Biochemist: The target is a Drosophila DUF4806 domain-containing protein: MVALRSEIGSIKAKVCGEIRKPKVVLPCPPLTTIEELDHFEHSLQEESFFKNVIAELMMSGEKAFDKWIRSSWRSIVSDEVARQCSWRGTEEKKCIRGLRVTLAIRTGFKERFSLEDADFDRITQKFFQYAQDRV

The starting antibody Fv, numbered sequentially along its heavy (H:) and light (L:) chains, is: VH: QVQLVQSGAEVKKPGSSVKVSCKASGYTFSNYYIHWVRQAPGQGLEWMGEIFPKEGYTDYNQRFKGRVTITADESTSTAYMELSSLRSEDTAVYYCARALGKDSLIAAIWGQGTLVTVSS VL: DIVMTQTPLSLSVTPGQPASISCRSSQSVELDPGINLLHWYLQKPGQSPQLLIYEASKRFSGVPDRFSGSGSGTDFTLKISRVEAEDVGVYYCMQTLFLPITFGQGTKLEIK

Co-folded model of the target and the binder:
Amino acid sequence: MVALRSEIGSIKAKVCGEIRKPKVVLPCPPLTTIEELDHFEHSLQEESFFKNVIAELMMSGEKAFDKWIRSSWRSIVSDEVARQCSWRGTEEKKCIRGLRVTLAIRTGFKERFSLEDADFDRITQKFFQYAQDRV
Amino acid sequence: QVQLVQSGAEVKKPGSSVKVSCKASGYTFSNYYIHWVRQAPGQGLEWMGEIFPKEGYTDYNQRFKGRVTITADESTSTAYMELSSLRSEDTAVYYCARALGKDSLIAAIWGQGTLVTVSS
Amino acid sequence: DIVMTQTPLSLSVTPGQPASISCRSSQSVELDPGINLLHWYLQKPGQSPQLLIYEASKRFSGVPDRFSGSGSGTDFTLKISRVEAEDVGVYYCMQTLFLPITFGQGTKLEIK
Repeated sequence: MVALRSEIGSIKAKVCGEIRKPKVVLPCPPLTTIEELDHFEHSLQEESFFKNVIAELMMSGEKAFDKWIRSSWRSIVSDEVARQCSWRGTEEKKCIRGLRVTLAIRTGFKERFSLEDADFDRITQKFFQYAQDRV
Repeated sequence: QVQLVQSGAEVKKPGSSVKVSCKASGYTFSNYYIHWVRQAPGQGLEWMGEIFPKEGYTDYNQRFKGRVTITADESTSTAYMELSSLRSEDTAVYYCARALGKDSLIAAIWGQGTLVTVSS
Repeated sequence: DIVMTQTPLSLSVTPGQPASISCRSSQSVELDPGINLLHWYLQKPGQSPQLLIYEASKRFSGVPDRFSGSGSGTDFTLKISRVEAEDVGVYYCMQTLFLPITFGQGTKLEIK
């Protein structure tokens, strides 16, 4: 009984632990496929959903702008999705630059930090560039 | 085999402009960042800006606000850096450098440098 | 701008002896755990800079294994295990995480 209960507890923690984080509109767990990202993008066409995503991202207490950008991306996309994307896109990688999710994070960034688009773009590009190295 | 060959040395008067060329060969020109970096005599290295030739996307060091223009011509595989309103402090060797890889911003392959002398 | 501070600014080394150069950034240049966007260049007399080490510790193609890089966050070190005559020149660190890209002020290495 003890060993069985421990095994069940371990399995339950793996399944439930990640999804217990209270995220109102952000995906839980972070998106794991490009198809999921495309569905999330479609949902962001609705203005109320778009604004709610920004509001939830802005709840972060992170004070460093580069860390805020990276944590915002991690809250939405897994590294598996990130390694299939790049800032400019390729034949093999989805372009991030023009996505509404990118606009949402940038909007929150500019509201929070009053910095330039180029500062956001640089950090975002690095986040996707190094995704393979994180896996 | 990757090579960057720059235009020759120039002597310029204060207030004029200079345009340095950087001819690339041995790789797909449009897919790699090109950086421009300068070095005043006896001084260190100063990053001026970069370009992604495929899209013409540029970023500049704000220290050169409004004086530097970086361009690329895909048909000739050549990048250019133009510096206007020259001052004596702009006397330097100007280098172009290609990024390490297609997704990289790390300057890895350097041109031979172009001396620009600004004197009255 | 991110300030990159190198020490020493000059050093003289007896051939065959080790050398060590330090680079400190005014802010962390660590993108993710284990990924530091700090790079090392050598500029030999009369030559263009050449890449030695990228991402703190990765040796560029053709660079001898007597060159090694280490460090993370704000503190980085370039080591030469046995200095040779062709190692003479100025060494620069550079960061690529933040705009503008910035270099250290350089460390001149000379042979005694």

Structural biologist: Every structure and binding outcome here is a computed prediction, not a measurement.

Biochemist: Is H:Y57→W/L:L31→A worth synthesizing for tighter binding?

Structural biologist: These residues sit in CDR-H2 and CDR-L1, but the starting design has no reliable placement on the target, so their contacts are unknown. The mutant is predicted to bind worse, so probably not. Its placement is also uncertain, and neither substitution can be blamed alone.

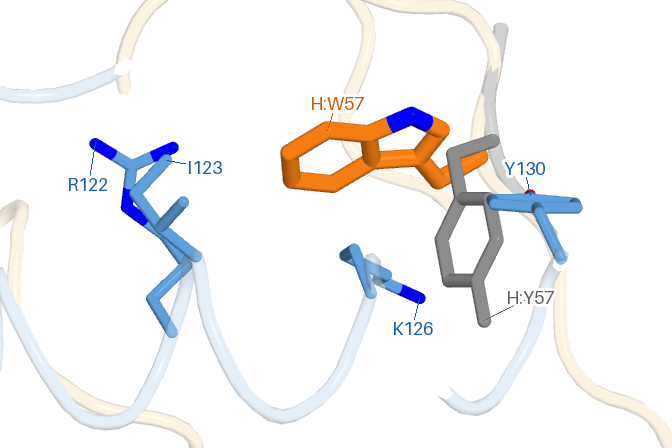
H:Y57→W near target R122, I123, K126 and Y130, with the old binder overlaid on the new pose, the old side chain gray, the new orange and target residues blue. The close-ups each come from a single predicted structure, whose polar contacts are dashed; some don't hold up in repeat predictions, and the text doesn't count them.

Biochemist: In which direction does H:S104→G, in CDR-H3, push binding?

Structural biologist: Downward, by prediction. Glycine may loosen the loop, but there are no trustworthy contacts to explain the result.

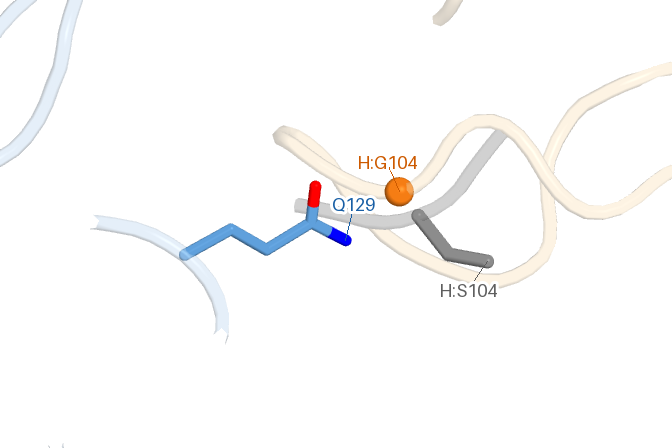
H:S104→G beside target Q129.

Biochemist: Does L:I35→A, in CDR-L1, make the binder stick better?

Structural biologist: No, modelled binding worsens. Alanine removes hydrophobic surface, which may matter, although the pose remains unresolved.

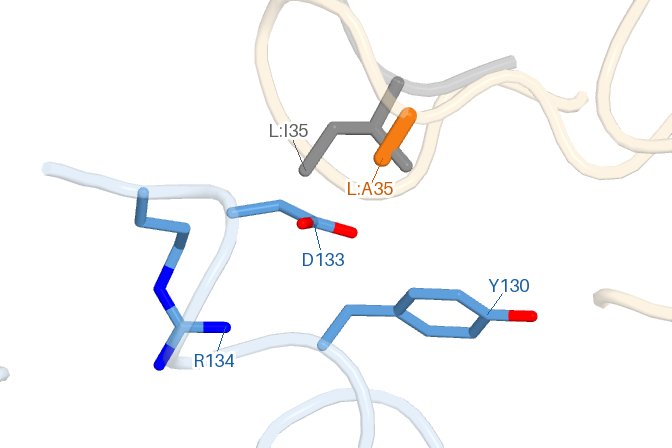
L:I35→A with target Y130, D133 and R134.

Biochemist: With H:D103→G/L:L99→V, in the two CDR3 loops, does the binder become less sticky?

Structural biologist: Yes, it is predicted to. One substitution removes a charge and the other shortens a hydrophobic side chain, but their effects cannot be separated.

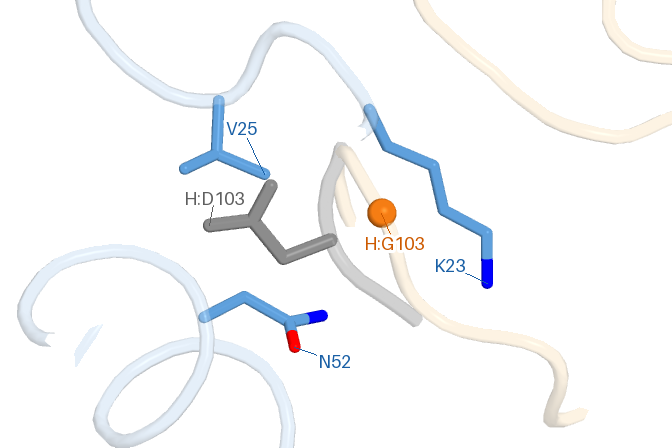
H:D103→G near target K23, V25 and N52, with the old binder overlaid on the new pose.

Biochemist: Describe the change in predicted affinity from L:I35→D.

Structural biologist: Predicted affinity falls, again without a dependable pose. Since alanine and aspartate both lose to isoleucine, this position probably prefers a larger hydrophobic residue.

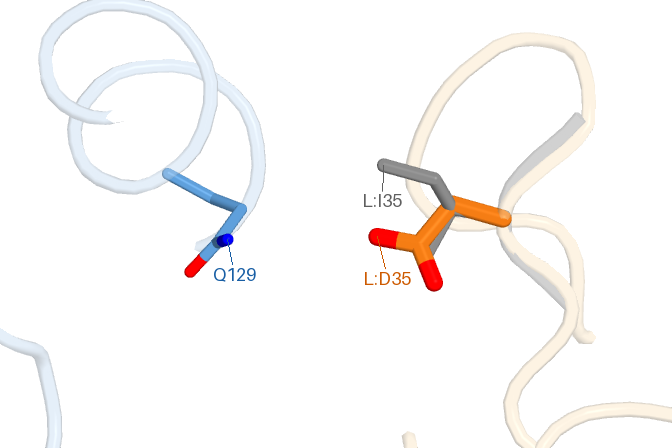
L:I35→D near target Q129, with the old binder overlaid on the new pose.

Biochemist: Is H:Y33→Q/L:L31→S, in the two CDR1 loops, worth making?

Structural biologist: No, it is expected to bind worse. Trading a ring and a leucine for smaller polar groups may cost packing, though no reliable contacts confirm that.

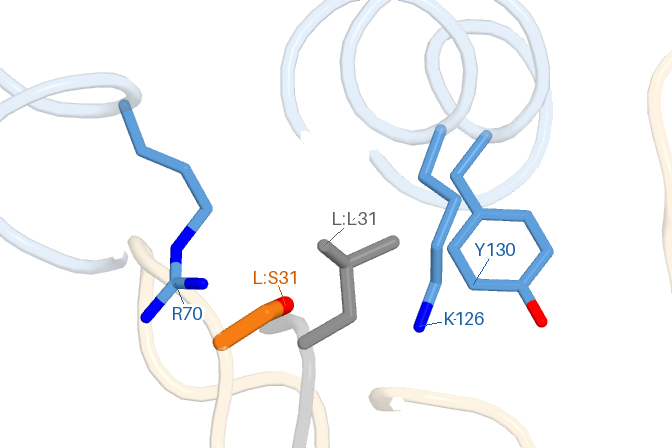
L:L31→S with target R70, K126 and Y130.

Biochemist: Which way does L:L97→S, in CDR-L3, move binding?

Structural biologist: Downward in the prediction, for reasons the uncertain pose cannot show. The starting design remains the running best.

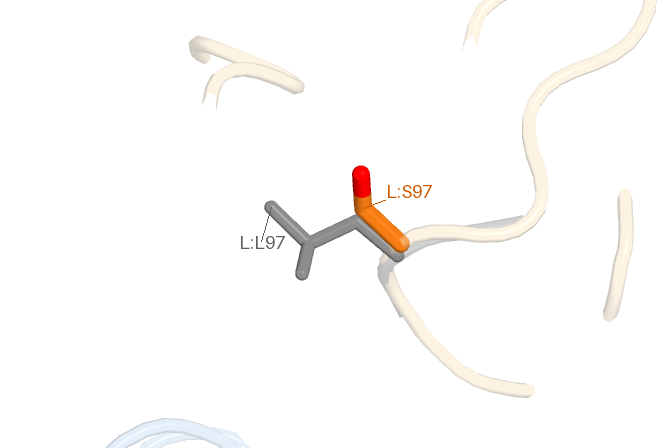
L:L97→S, with the old binder overlaid on the new pose and no target residue near enough to draw.

Biochemist: Does H:Y57→E help the binder stick?

Structural biologist: Yes, predicted binding improves, and this becomes the running best. There is now a credible pose, in which the glutamate forms salt bridges with target R88 and R97. Pairing with two arginines probably outweighs repulsion from nearby target D121.

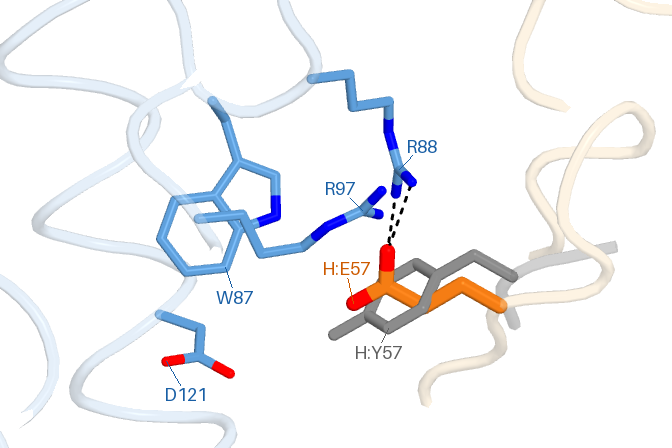
H:Y57→E among target W87, R88, R97 and D121.

Biochemist: In that design, H:L105 in CDR-H3 rests against target R122. L:L31 touches target R70, K126 and Y130, with a backbone hydrogen bond to R70. Does H:L105→D/L:L31→F make the binder less sticky?

Structural biologist: No, it is predicted to be stickier, and both substitutions carry forward. H:D105 forms salt bridges with target R122 and K126, while L:F31 keeps the leucine's contacts and adds target F127. Elsewhere, L:D32 pairs with target R70, and L:T96 and L:L97 gain backbone hydrogen bonds to target R122. H:D59 loses its bridge to that arginine, and L:E55 no longer lies near the like charge of target D133. Better charge matching and fuller packing could each contribute.

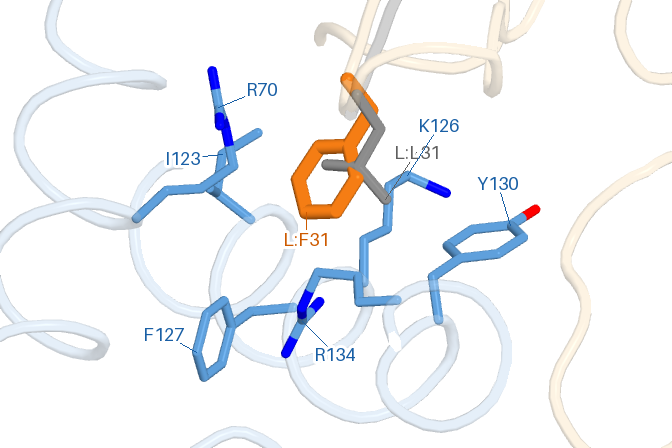
L:L31→F with target R70, K126, F127 and Y130.

Biochemist: H:E50 in CDR-H2 forms a salt bridge with target R122, and L:L37 in CDR-L1 lies against target K126 and Y130. What does H:E50→D/L:L37→P do to affinity?

Structural biologist: Predicted affinity falls sharply. H:D50 has no lasting contact, and L:P37 keeps only target Y130. L:F31 loses its packing against that tyrosine, and L:D32 its packing against target R134. H:D103 trades target Q129 for a bridge to K93, while L:E55 again approaches target D133. The aspartate may be too short, or the proline may distort CDR-L1, or both.

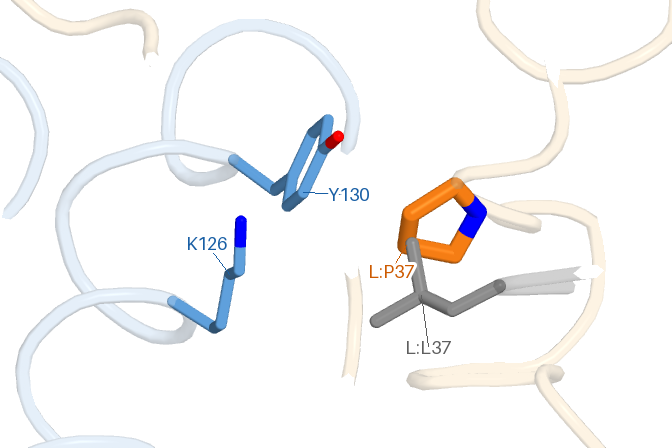
L:L37→P beside target K126 and Y130.

Biochemist: H:D105 bridges target R122 and K126, and L:F31 nestles among target R70, K126, F127 and Y130. Is H:D105→E/L:F31→W worth synthesizing?

Structural biologist: No, it is predicted to bind far worse. Both new residues keep those contacts, and the tryptophan adds target I123. However, H:E50 loses its salt bridge to target R122, and L:D32 loses both its bridge and its packing with target R134. Extra bulk at either position may displace these neighbours.

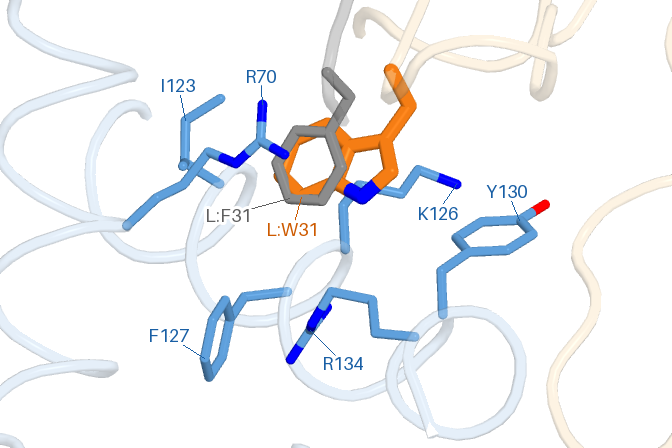
L:F31→W with target R70, I123, K126, F127, Y130 and R134.

Biochemist: H:G56 in CDR-H2 makes no consistent contact, while L:D32 pairs with target R70 and R134. Where does H:G56→N/L:D32→E push binding?

Structural biologist: Predicted binding stays about level, so the running best stands. The asparagine finds no partner, and the glutamate keeps target R134 while exchanging R70 for R74, plausibly an even trade.

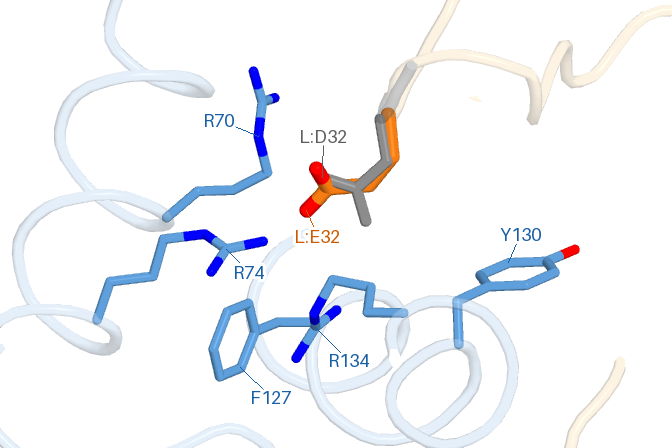
L:D32→E with target R70, R74 and R134.

Biochemist: H:E55 in CDR-H2 bridges target R88 and R97, and L:I101 in CDR-L3 only grazes target R122. Does H:E55→D/L:I101→P make the binder stick better?

Structural biologist: Yes, predicted binding improves greatly, and this becomes the running best. The aspartate keeps both bridges, and the proline settles against target R122. L:L99 gives up its packing there, as does H:D103 at target Q129. A shorter acid and a stiffer loop might each reduce the cost of becoming ordered, but the contacts alone do not explain so large a gain.

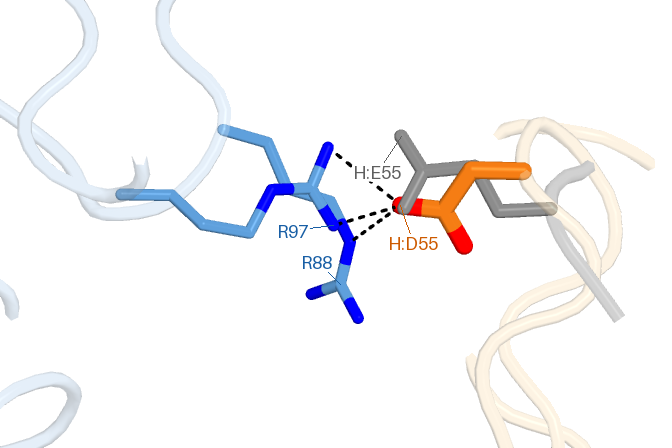
H:E55→D with target R88 and R97.

Biochemist: H:S104 just brushes target Q129, and L:N36 in CDR-L1 has no regular partner on the target. Is H:S104→T/L:N36→S less sticky?

Structural biologist: No, it is modelled as about equally sticky and is not kept. The contacts are unchanged, probably because both positions are peripheral.

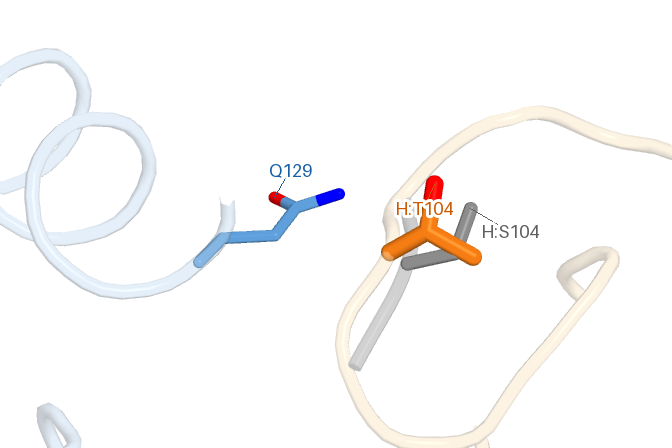
H:S104→T beside target Q129.

Biochemist: H:D59 in CDR-H2 hardly reaches target A118. How does affinity respond to H:D59→F?

Structural biologist: Predicted affinity holds steady, so the aspartate stays. The ring lies against target A118, D121 and R122, and H:D103 and L:L99 recover their lost packing. However, target R122 loses its hydrogen bond with L:L97 and its packing with L:P101, so gains and losses seem to cancel.

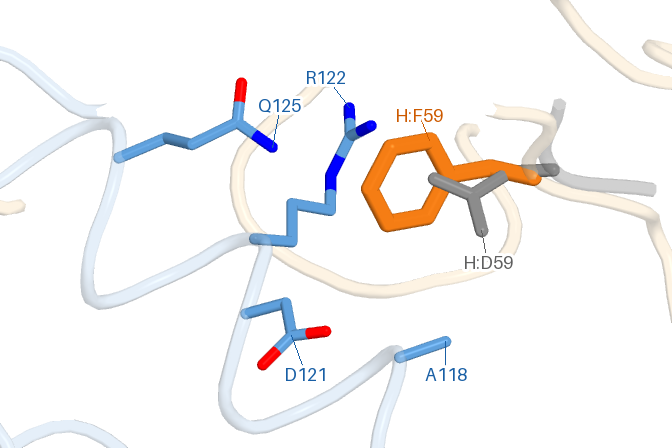
H:D59→F with target A118, D121, R122 and Q125.

Biochemist: H:E57 pairs with target R88 and R97, close to D121. Is H:E57→D worth making for tighter binding?

Structural biologist: Probably not, as predicted binding is about the same, and the glutamate stays. Aspartate bridges only target R88 but also avoids target D121, which may offset the lost bridge.

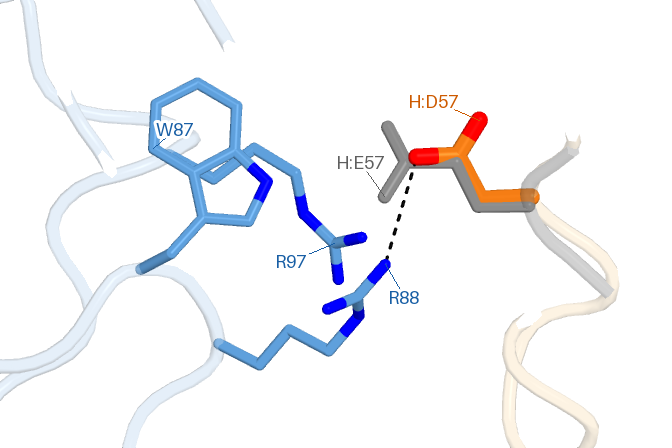
H:E57→D with target W87, R88 and R97.

Biochemist: Which design is best overall?

Structural biologist: The one carrying H:E55→D/H:Y57→E/H:L105→D/L:L31→F/L:I101→P. It has a confidently modelled interface and is predicted to bind far better than the start.

Its sequence is: VH: QVQLVQSGAEVKKPGSSVKVSCKASGYTFSNYYIHWVRQAPGQGLEWMGEIFPKDGETDYNQRFKGRVTITADESTSTAYMELSSLRSEDTAVYYCARALGKDSDIAAIWGQGTLVTVSS VL: DIVMTQTPLSLSVTPGQPASISCRSSQSVEFDPGINLLHWYLQKPGQSPQLLIYEASKRFSGVPDRFSGSGSGTDFTLKISRVEAEDVGVYYCMQTLFLPPTFGQGTKLEIK

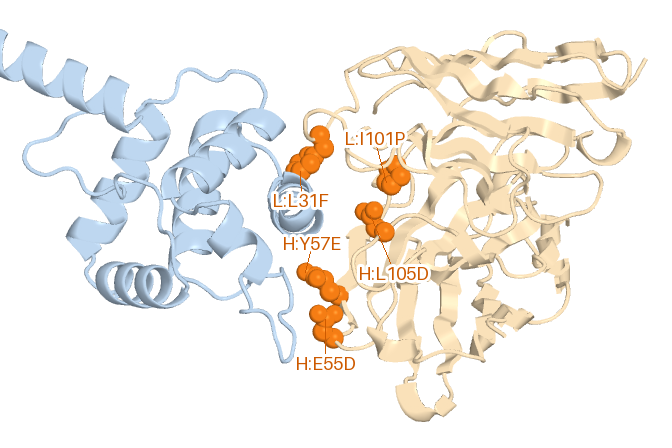
The whole final complex, with the target pale blue, the binder pale orange and side chains that differ from the start as orange spheres.

Biochemist: What does this target want from a binder?

Structural biologist: The predictions favor acids facing its basic residues: H:D55 and H:E57 at target R88 and R97, H:E50 at target R122, H:D105 at target R122 and K126, and L:D32 at target R70 and R134. They also favor hydrophobic packing around target Y130 from L:F31, L:I35 and L:L37. In the best design, L:P101 rests against target R122, which also takes backbone hydrogen bonds from CDR-L3, and H:Y33 hydrogen-bonds to target R88 and Q125.

They disfavor alanine or aspartate at L:I35. With less certainty, because the substitutions come in pairs, they argue against shortening H:E50, lengthening H:D105, putting proline at L:L37, or replacing L:F31 with a small residue or tryptophan. Added contacts bring no predicted benefit in the mutants that also give up existing salt bridges or hydrogen bonds to make room for bulk, as with the larger residues at H:D59 or at H:D105 and L:F31 together.